Target, a barstar family protein from Vibrio: MRIDLIMIENENQLHELMANCFGFPDFYGKNWDAFWDCLCDPGLRNSDLPQVIEFVGSSHLKSTLPESFESLKGCFDGLSREFPNIGTRVDWN

Starting binder, a 115-residue nanobody (VHH): QLQLVESGGGLVQAGGSMRLSCAASRNIADFISGWHRQAPGKQRELVAKIDGTDTVYADSVKGRFTISRDNTKNTVYLQMNSLKVEDTAVYYCAAHSLRTGELYWGQGTQVTVSS

Computed backbone of the complex, before any changes:
């Protein structure tokens, strides 16, 4: 799955993009605790996580929303560490 | 598939005004829409973005350029006032689907500002 980030300018847009790409529920709270819960619990997602996620425009997000970038990356790093059987790989380009 | 077609570019004198249009082949109300530009020998850079009523501008164009969107016409506009020679570039329309993560580009329109 390729996800373009170069048009993202605020955290609300980022959360909306994540929720739609990964099939989060309509009650998604648009915060990083909610993101982690939805990422780790297949029962909260309408879709399976893809085997490979390619984020494109990571340098733009890092410069525009540095704290949001760290949170997003931290959630996927934590997923790989705590739930290795999911097997999702994330590429930051 | 989404197609974006820019129009309205051309030659203009410094201090003049120009309006660019970007026609989308389908409804883009759910997209982040925007304009980027690329001057010769330079990297493509953001000019303006719009998402609903929220707008973002590059510092170099703030107060001079205005982005707008007419969802009934599937069209994005860039009103460019007080044009400068450094605004000379190819201007590209962009649309980003927050539903799919897909990013679409137009073919570009040339804007040339003469002194």
């Amino acid at each position: 799955m390729r996800i373009d980030l170069i048009m993202i300018e605020n955290e609300n847009q980022l959360h909306e993009l994540m929720a739609n790409c990964f099939g989060f529920p309509d009650f998604y709270g648009k915060n990083w605790d909610a993101f982690w819960d939805c990422l780790c619990d297949p029962g909260l997602r309408n879709s399976d996580l893809p085997q490979v996620i390619e984020f494109v425009g990571s340098s733009h997000l890092k410069s525009t929303l540095p704290e949001s970038f760290e949170s997003l990356k931290g959630c996927f790093d934590g997923l790989s560490r705590e739930f290795p059987n999911i097997g999702t790989r994330v590429d930051w380009n | 598939q989404l197609q974006l077609v820019e129009s309205g570019g051309g030659l203009v004198q410094a201090g003049g005004s120009m309006r660019l249009s970007c026609a989308a082949s389908r409804n883009i109300a759910d997209f982040i829409s925007g304009w980027h530009r690329q001057a010769p020998g330079k990297q493509r850079e953001l000019v303006a973005k719009i998402d609903g009523t929220d707008t973002v501008y590059a510092d170099s164009v703030k107060g001079r350029f205005t982005i707008s969107r007419d969802n009934t016409k599937n069209t994005v506009y860039l009103q460019m006032n007080s044009l400068k020679v450094e605004d000379t570039a190819v201007y590209y329309c962009a649309a980003h689907s927050l539903r799919t993560g897909e990013l679409y580009w137009g073919q570009g329109t040339q804007v040339t500002v003469s002194s």

The site on the target comprised strand residues Arg2, Ile3 and Asp4, a loop running through Ile6, Met7, Ile8, Glu9 and Asn10, and helical residues Asn12, Gln13, Glu16, Leu17, Asn20 and Cys21. Residues were numbered sequentially along each chain, not by an antibody scheme.

All structures and binding outcomes were computed, and none was measured. Each round introduced a mutation into the template, meaning the best design up to that point. The first template was the starting nanobody, which could not be placed on the target with confidence.

## Round 1: I32W

I32W, in CDR1, was predicted to make the nanobody a looser binder than the template. A branched aliphatic side chain gave way to a much larger indole, but neither design was reliably docked, so no contact could account for the loss.

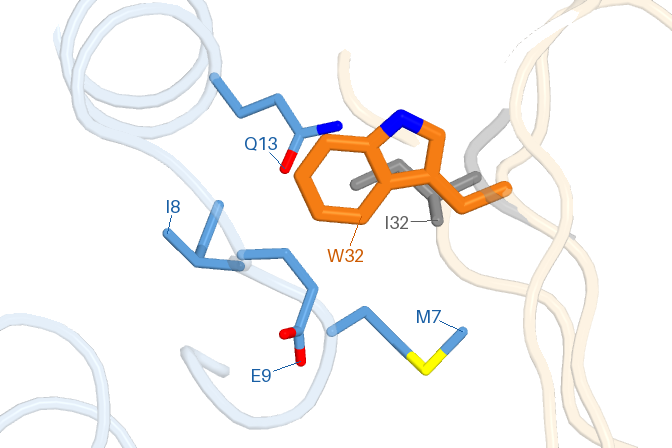
Close-up of I32W, with the old side chain in gray, the new one in orange, and target Met7, Ile8, Glu9 and Gln13 in blue. Here and below, any dashes link polar atoms that lie close in one sampled model; the text goes by what most predictions agree on, which may be fewer bonds.

## Round 2: I32F

The I32F variant was predicted to bind the target worse than the template. Its placement was also uncertain. Two unfavorable aromatic replacements suggested that this CDR1 position disfavored bulky rings, and Ile32 was kept.

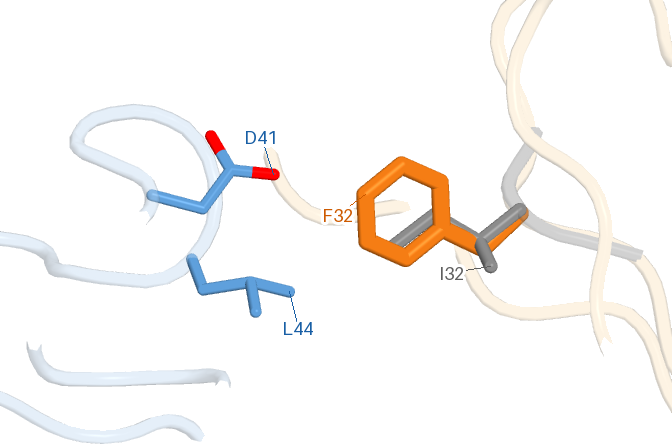
I32F with target Asp41 and Leu44, the old binder superposed on the new pose.

## Round 3: L103F

L103F was introduced in CDR3, and predicted affinity worsened. The side chain remained hydrophobic but became larger and flatter. No dependable binding geometry was available to explain the result, and the mutation was dropped.

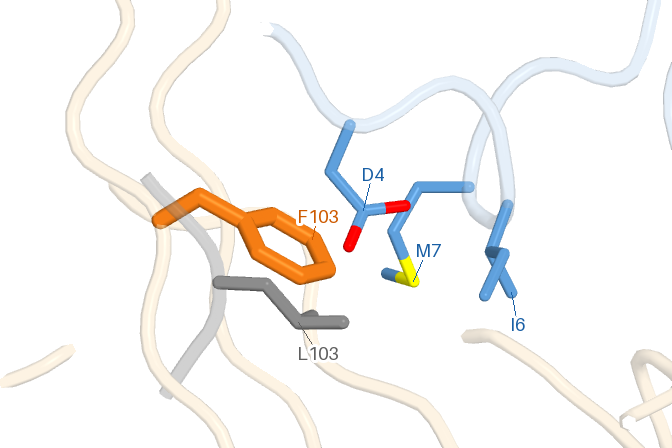
L103F with target Asp4, Ile6 and Met7.

## Round 4: G34I

With G34I, in CDR1, the binder's modelled grip on the target weakened. Replacing glycine with isoleucine adds bulk and restricts the backbone, but with the complex unresolved, neither effect could be tied to the outcome. Gly34 stayed.

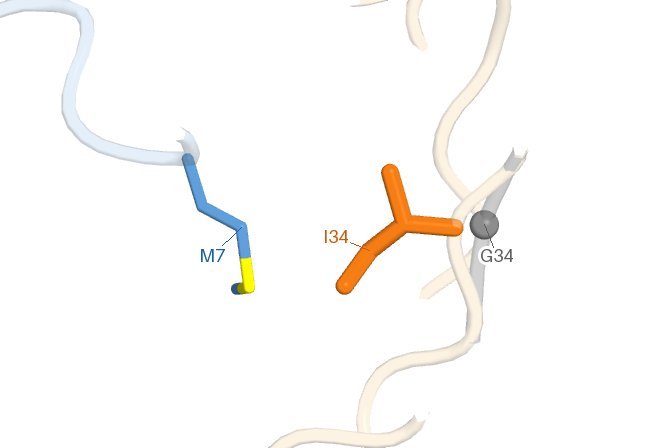
G34I with target Met7, the old binder superposed on the new pose.

## Round 5: L103N

The computed effect of L103N on binding was negative. A polar amide replaced a hydrocarbon side chain of similar size in CDR3. The binder still lacked a settled orientation, leaving the cause open, and the template was unchanged.

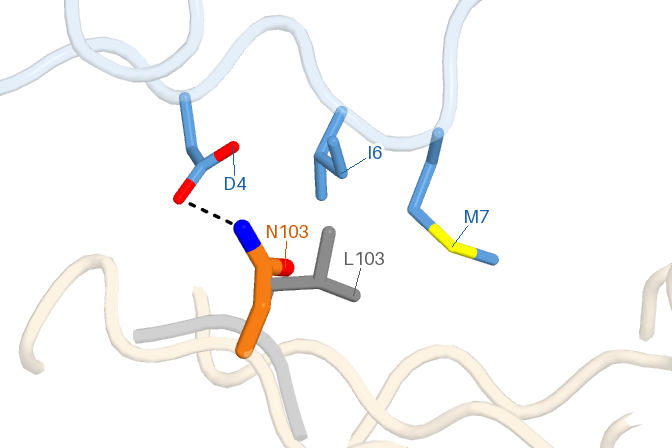
L103N with target Asp4, Ile6 and Met7, the old binder overlaid on the new pose.

## Round 6: G101Y

G101Y yielded a looser predicted binder than the template and was set aside. Tyrosine put a large ring at a CDR3 position that had lacked a side chain. The loop may have needed glycine's flexibility, although no trustworthy contacts were available to support this.

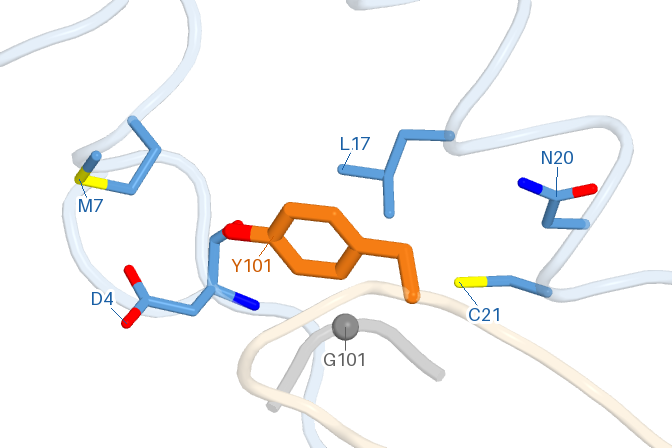
G101Y with target Asp4, Met7, Leu17, Asn20 and Cys21.

## Round 7: L98W

The L98W variant bound the target worse in the prediction. Enlarging this CDR3 side chain offered more hydrophobic surface, yet the docking remained ambiguous and gave no explanation. Leu98 was retained.

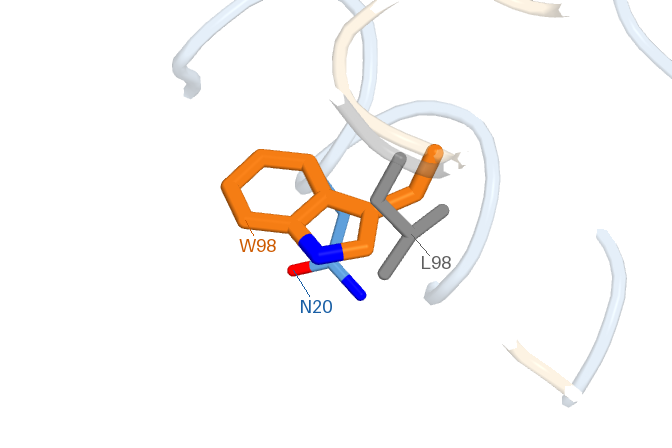
L98W with target Asn20, the old binder overlaid on the new pose.

## Round 8: L103T

L103T was introduced, and predicted affinity improved. The binder now adopted a defined pose, in which Thr103 of CDR3 lay against target Asp4 and hydrogen-bonded to it. Polarity alone seemed insufficient, because asparagine can also donate hydrogen bonds and had fared worse than leucine. Threonine's short, branched shape probably positioned its hydroxyl well for the carboxylate. This variant became the template.

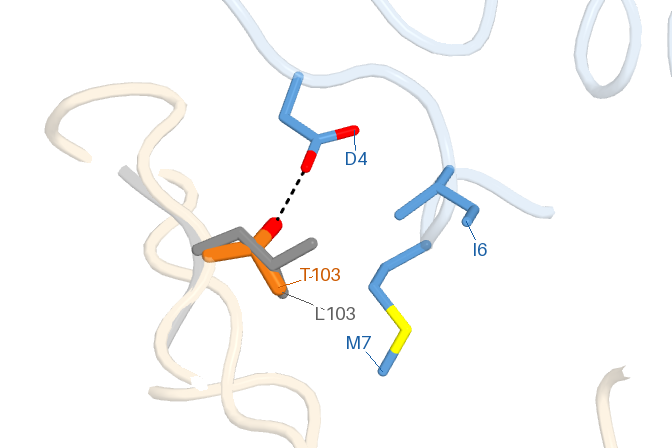
L103T with target Asp4, Ile6 and Met7.

## Round 9: H96R

With H96R, the binder was predicted to grip the target far worse. His96, in CDR3, had rested against target Asp4 and Met7, whereas the arginine variant could no longer be placed reliably. Although arginine might have paired with Asp4, its long, charged side chain was probably a poor fit beside the nonpolar Met7. The mutation was discarded.

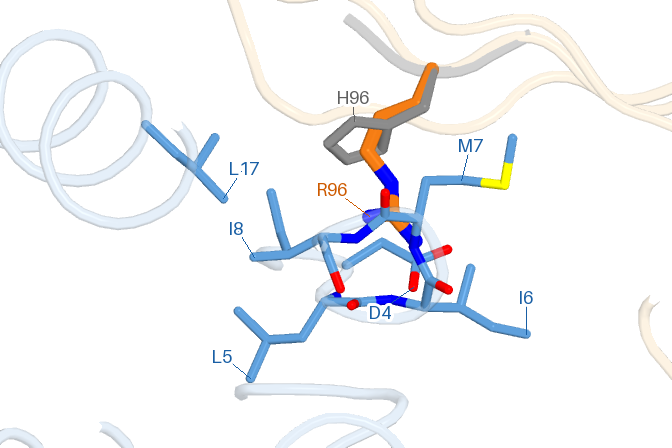
H96R, the variant laid onto the earlier pose, with target residues including Asp4, Met7 and Leu17.

## Round 10: I32L

The predicted effect of I32L on binding was essentially neutral. Leucine contacted target Met7 and Gln13, as isoleucine had, suggesting that a medium-sized aliphatic side chain served here regardless of where it branched. The template kept Ile32.

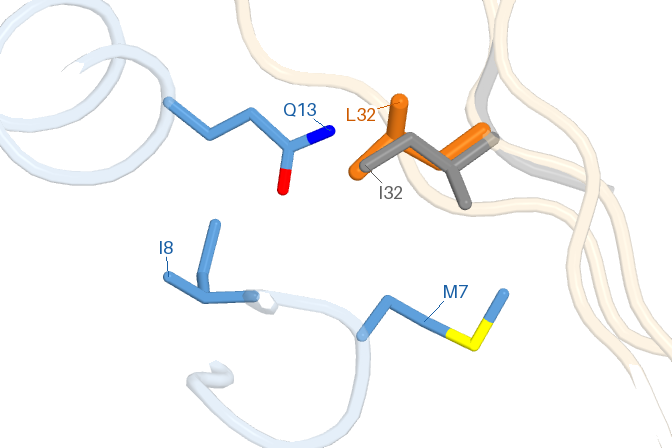
I32L with target Met7, Ile8 and Gln13.

## Round 11: K49N

K49N, in CDR2, was predicted to make the nanobody a far tighter binder. Lys49 had formed a salt bridge with target Glu9, hydrogen-bonded to the Ile6 backbone and leaned on Met7 and Glu9. Asn49 made only a hydrogen bond to Glu9, so the contacts alone did not explain the gain. Possibly the short, neutral amide avoided the cost of desolvating and immobilizing a lysine. K49N joined L103T in the template.

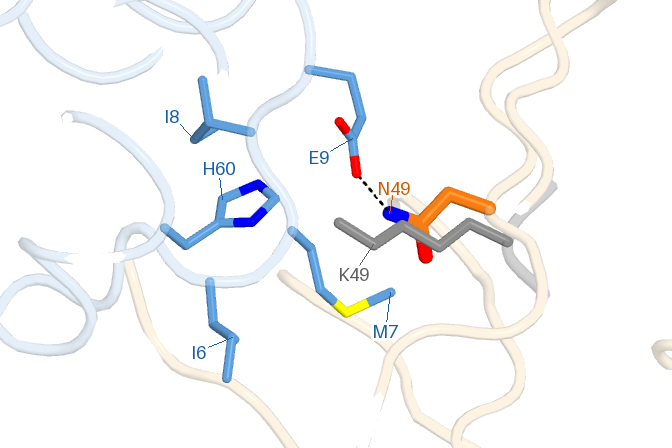
K49N with target Ile6, Met7, Ile8, Glu9 and His60.

## Round 12: D30N

The D30N variant was predicted to bind worse and was not carried forward. The mutation removed a negative charge from CDR1 with little change in shape. Neither side chain made a persistent contact with the target, so any influence was presumably indirect.

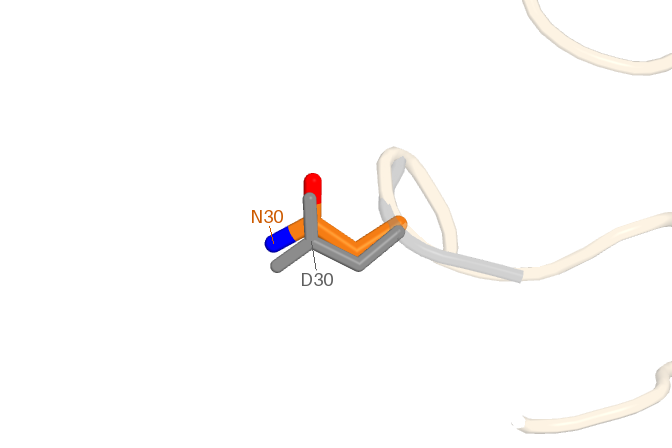
D30N, with no target residue near enough to be drawn.

## Round 13: S33R

S33R was made in CDR1, and computed affinity worsened sharply. Both serine and arginine only grazed target Met7, so their contacts offered no explanation. A large cationic side chain may have disturbed neighboring binder residues. Ser33 was kept.

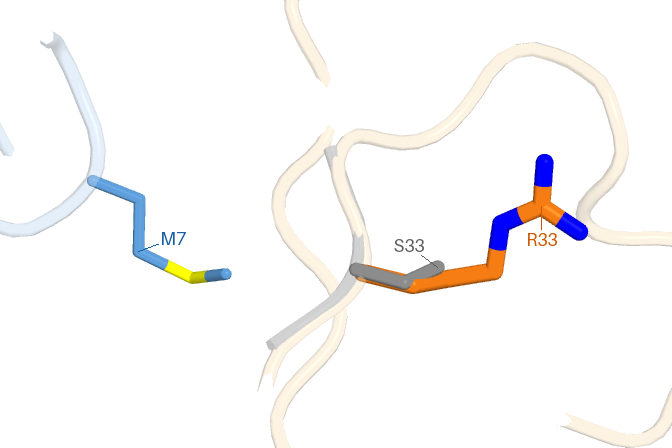
S33R with target Met7.

## Round 14: L98N

With L98N, the modelled grip on the target was much weaker. Leu98 of CDR3 had lain against Gln13 and Glu16 on the target helix. Asn98 preserved a backbone hydrogen bond to target Asn20 but lost that packing. Together with the earlier tryptophan result, this suggested a preference for a nonpolar side chain of moderate size, and Leu98 remained.

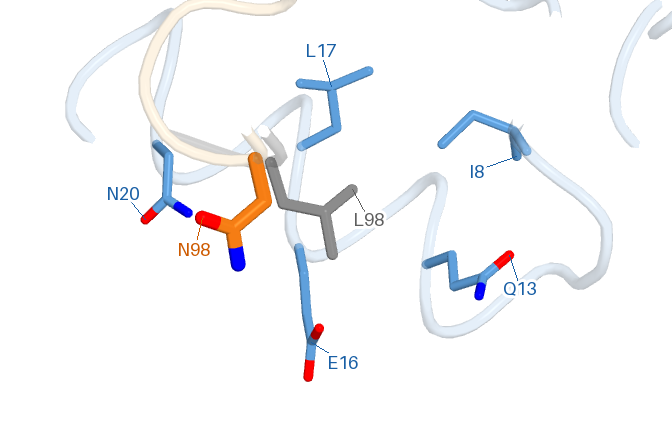
L98N with target Ile8, Gln13, Glu16, Leu17 and Asn20.

## Round 15: T103K

The predicted effect of T103K on binding was strongly negative. Thr103 had supplied packing and a hydrogen bond to target Asp4, and with lysine the complex lost its defined arrangement. A complementary charge apparently could not substitute for a compact hydroxyl side chain. The template kept Thr103.

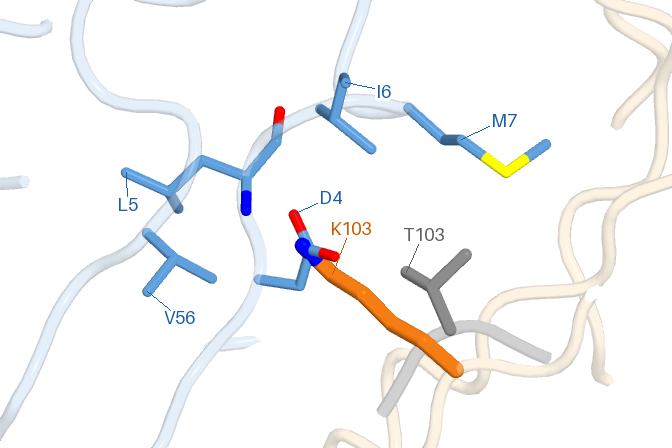
T103K, the variant laid onto the earlier pose, with target residues including Asp4, Ile6 and Met7.

## Round 16: H96L

H96L gave a far tighter predicted binder than the template. His96 had touched target Asp4 and Met7, whereas Leu96 sat against Met7 and Leu17. These form a hydrophobic patch, which plausibly explained why leucine was favored over histidine and arginine was disfavored.

Contacts also shifted elsewhere. Binder Asn49 exchanged its hydrogen bond to target Glu9 for bonds to the Met7 backbone and Gln13, and framework Leu46 came against Glu9. Target Gln13 lost its hydrogen bond with binder Asp51 and its contact with binder Leu98. The mutation was retained.

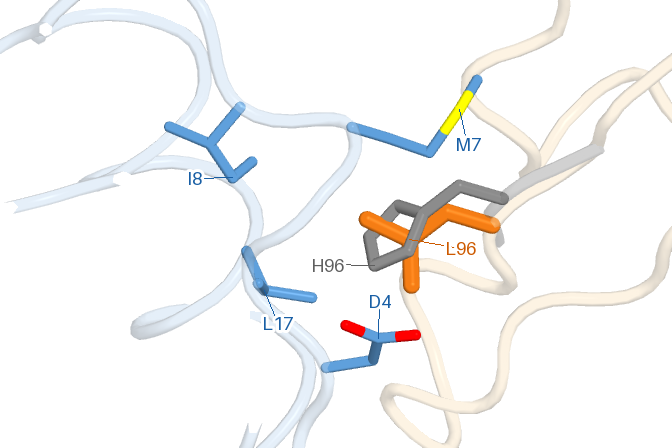
H96L with target Asp4, Met7, Ile8 and Leu17.

## Final design and target preferences

The best design combined K49N, H96L and L103T. Its interface was modelled with confidence, and it was predicted to bind far better than the starting nanobody.

Final sequence: QLQLVESGGGLVQAGGSMRLSCAASRNIADFISGWHRQAPGKQRELVANIDGTDTVYADSVKGRFTISRDNTKNTVYLQMNSLKVEDTAVYYCAALSLRTGETYWGQGTQVTVSS

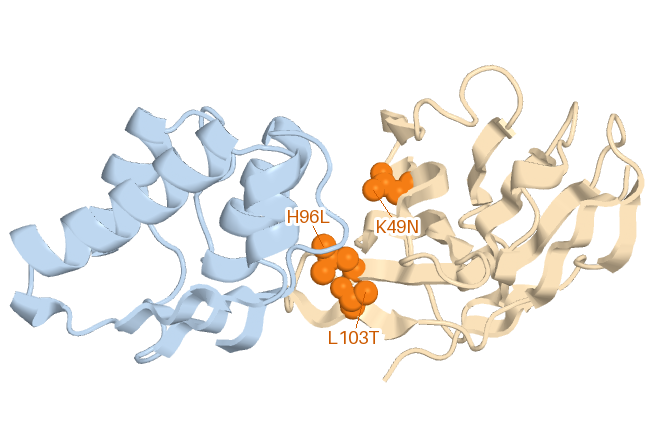
The whole final complex, with the target in pale blue, the binder in pale orange, and side chains that differ from the start as orange spheres.

CDR3 carried much of the interface. Its Ala94 and Leu96 covered target Met7, Leu96 also reached Leu17, and Leu98 lay along target Glu16, Leu17 and Asn20. Binder Gly101 formed a main-chain hydrogen bond with the backbone of target Asp4, while Thr103 hydrogen-bonded to Asp4 and rested on it and Ile6. Outside CDR3, binder Asn49 bridged the target's Met7 backbone and Gln13, binder Ile32 met Gln13, and binder Leu46 and Val56 contacted target Glu9. Binder Asp51 sat near target Glu16, a possible charge repulsion that went untested.

The predictions thus favored medium-sized aliphatic side chains at binder positions 96 and 98, isoleucine or leucine at 32, a small hydroxyl side chain at 103, and a short, neutral amide at 49. They disfavored long cationic residues at 33, 49, 96 and 103, despite the acidic residues in the site, as well as asparagine at 30, 98 and 103. Aromatic residues at 32, 98, 101 and 103 and isoleucine at 34 were also unfavorable, although these were tried only before the binder had a reliable pose.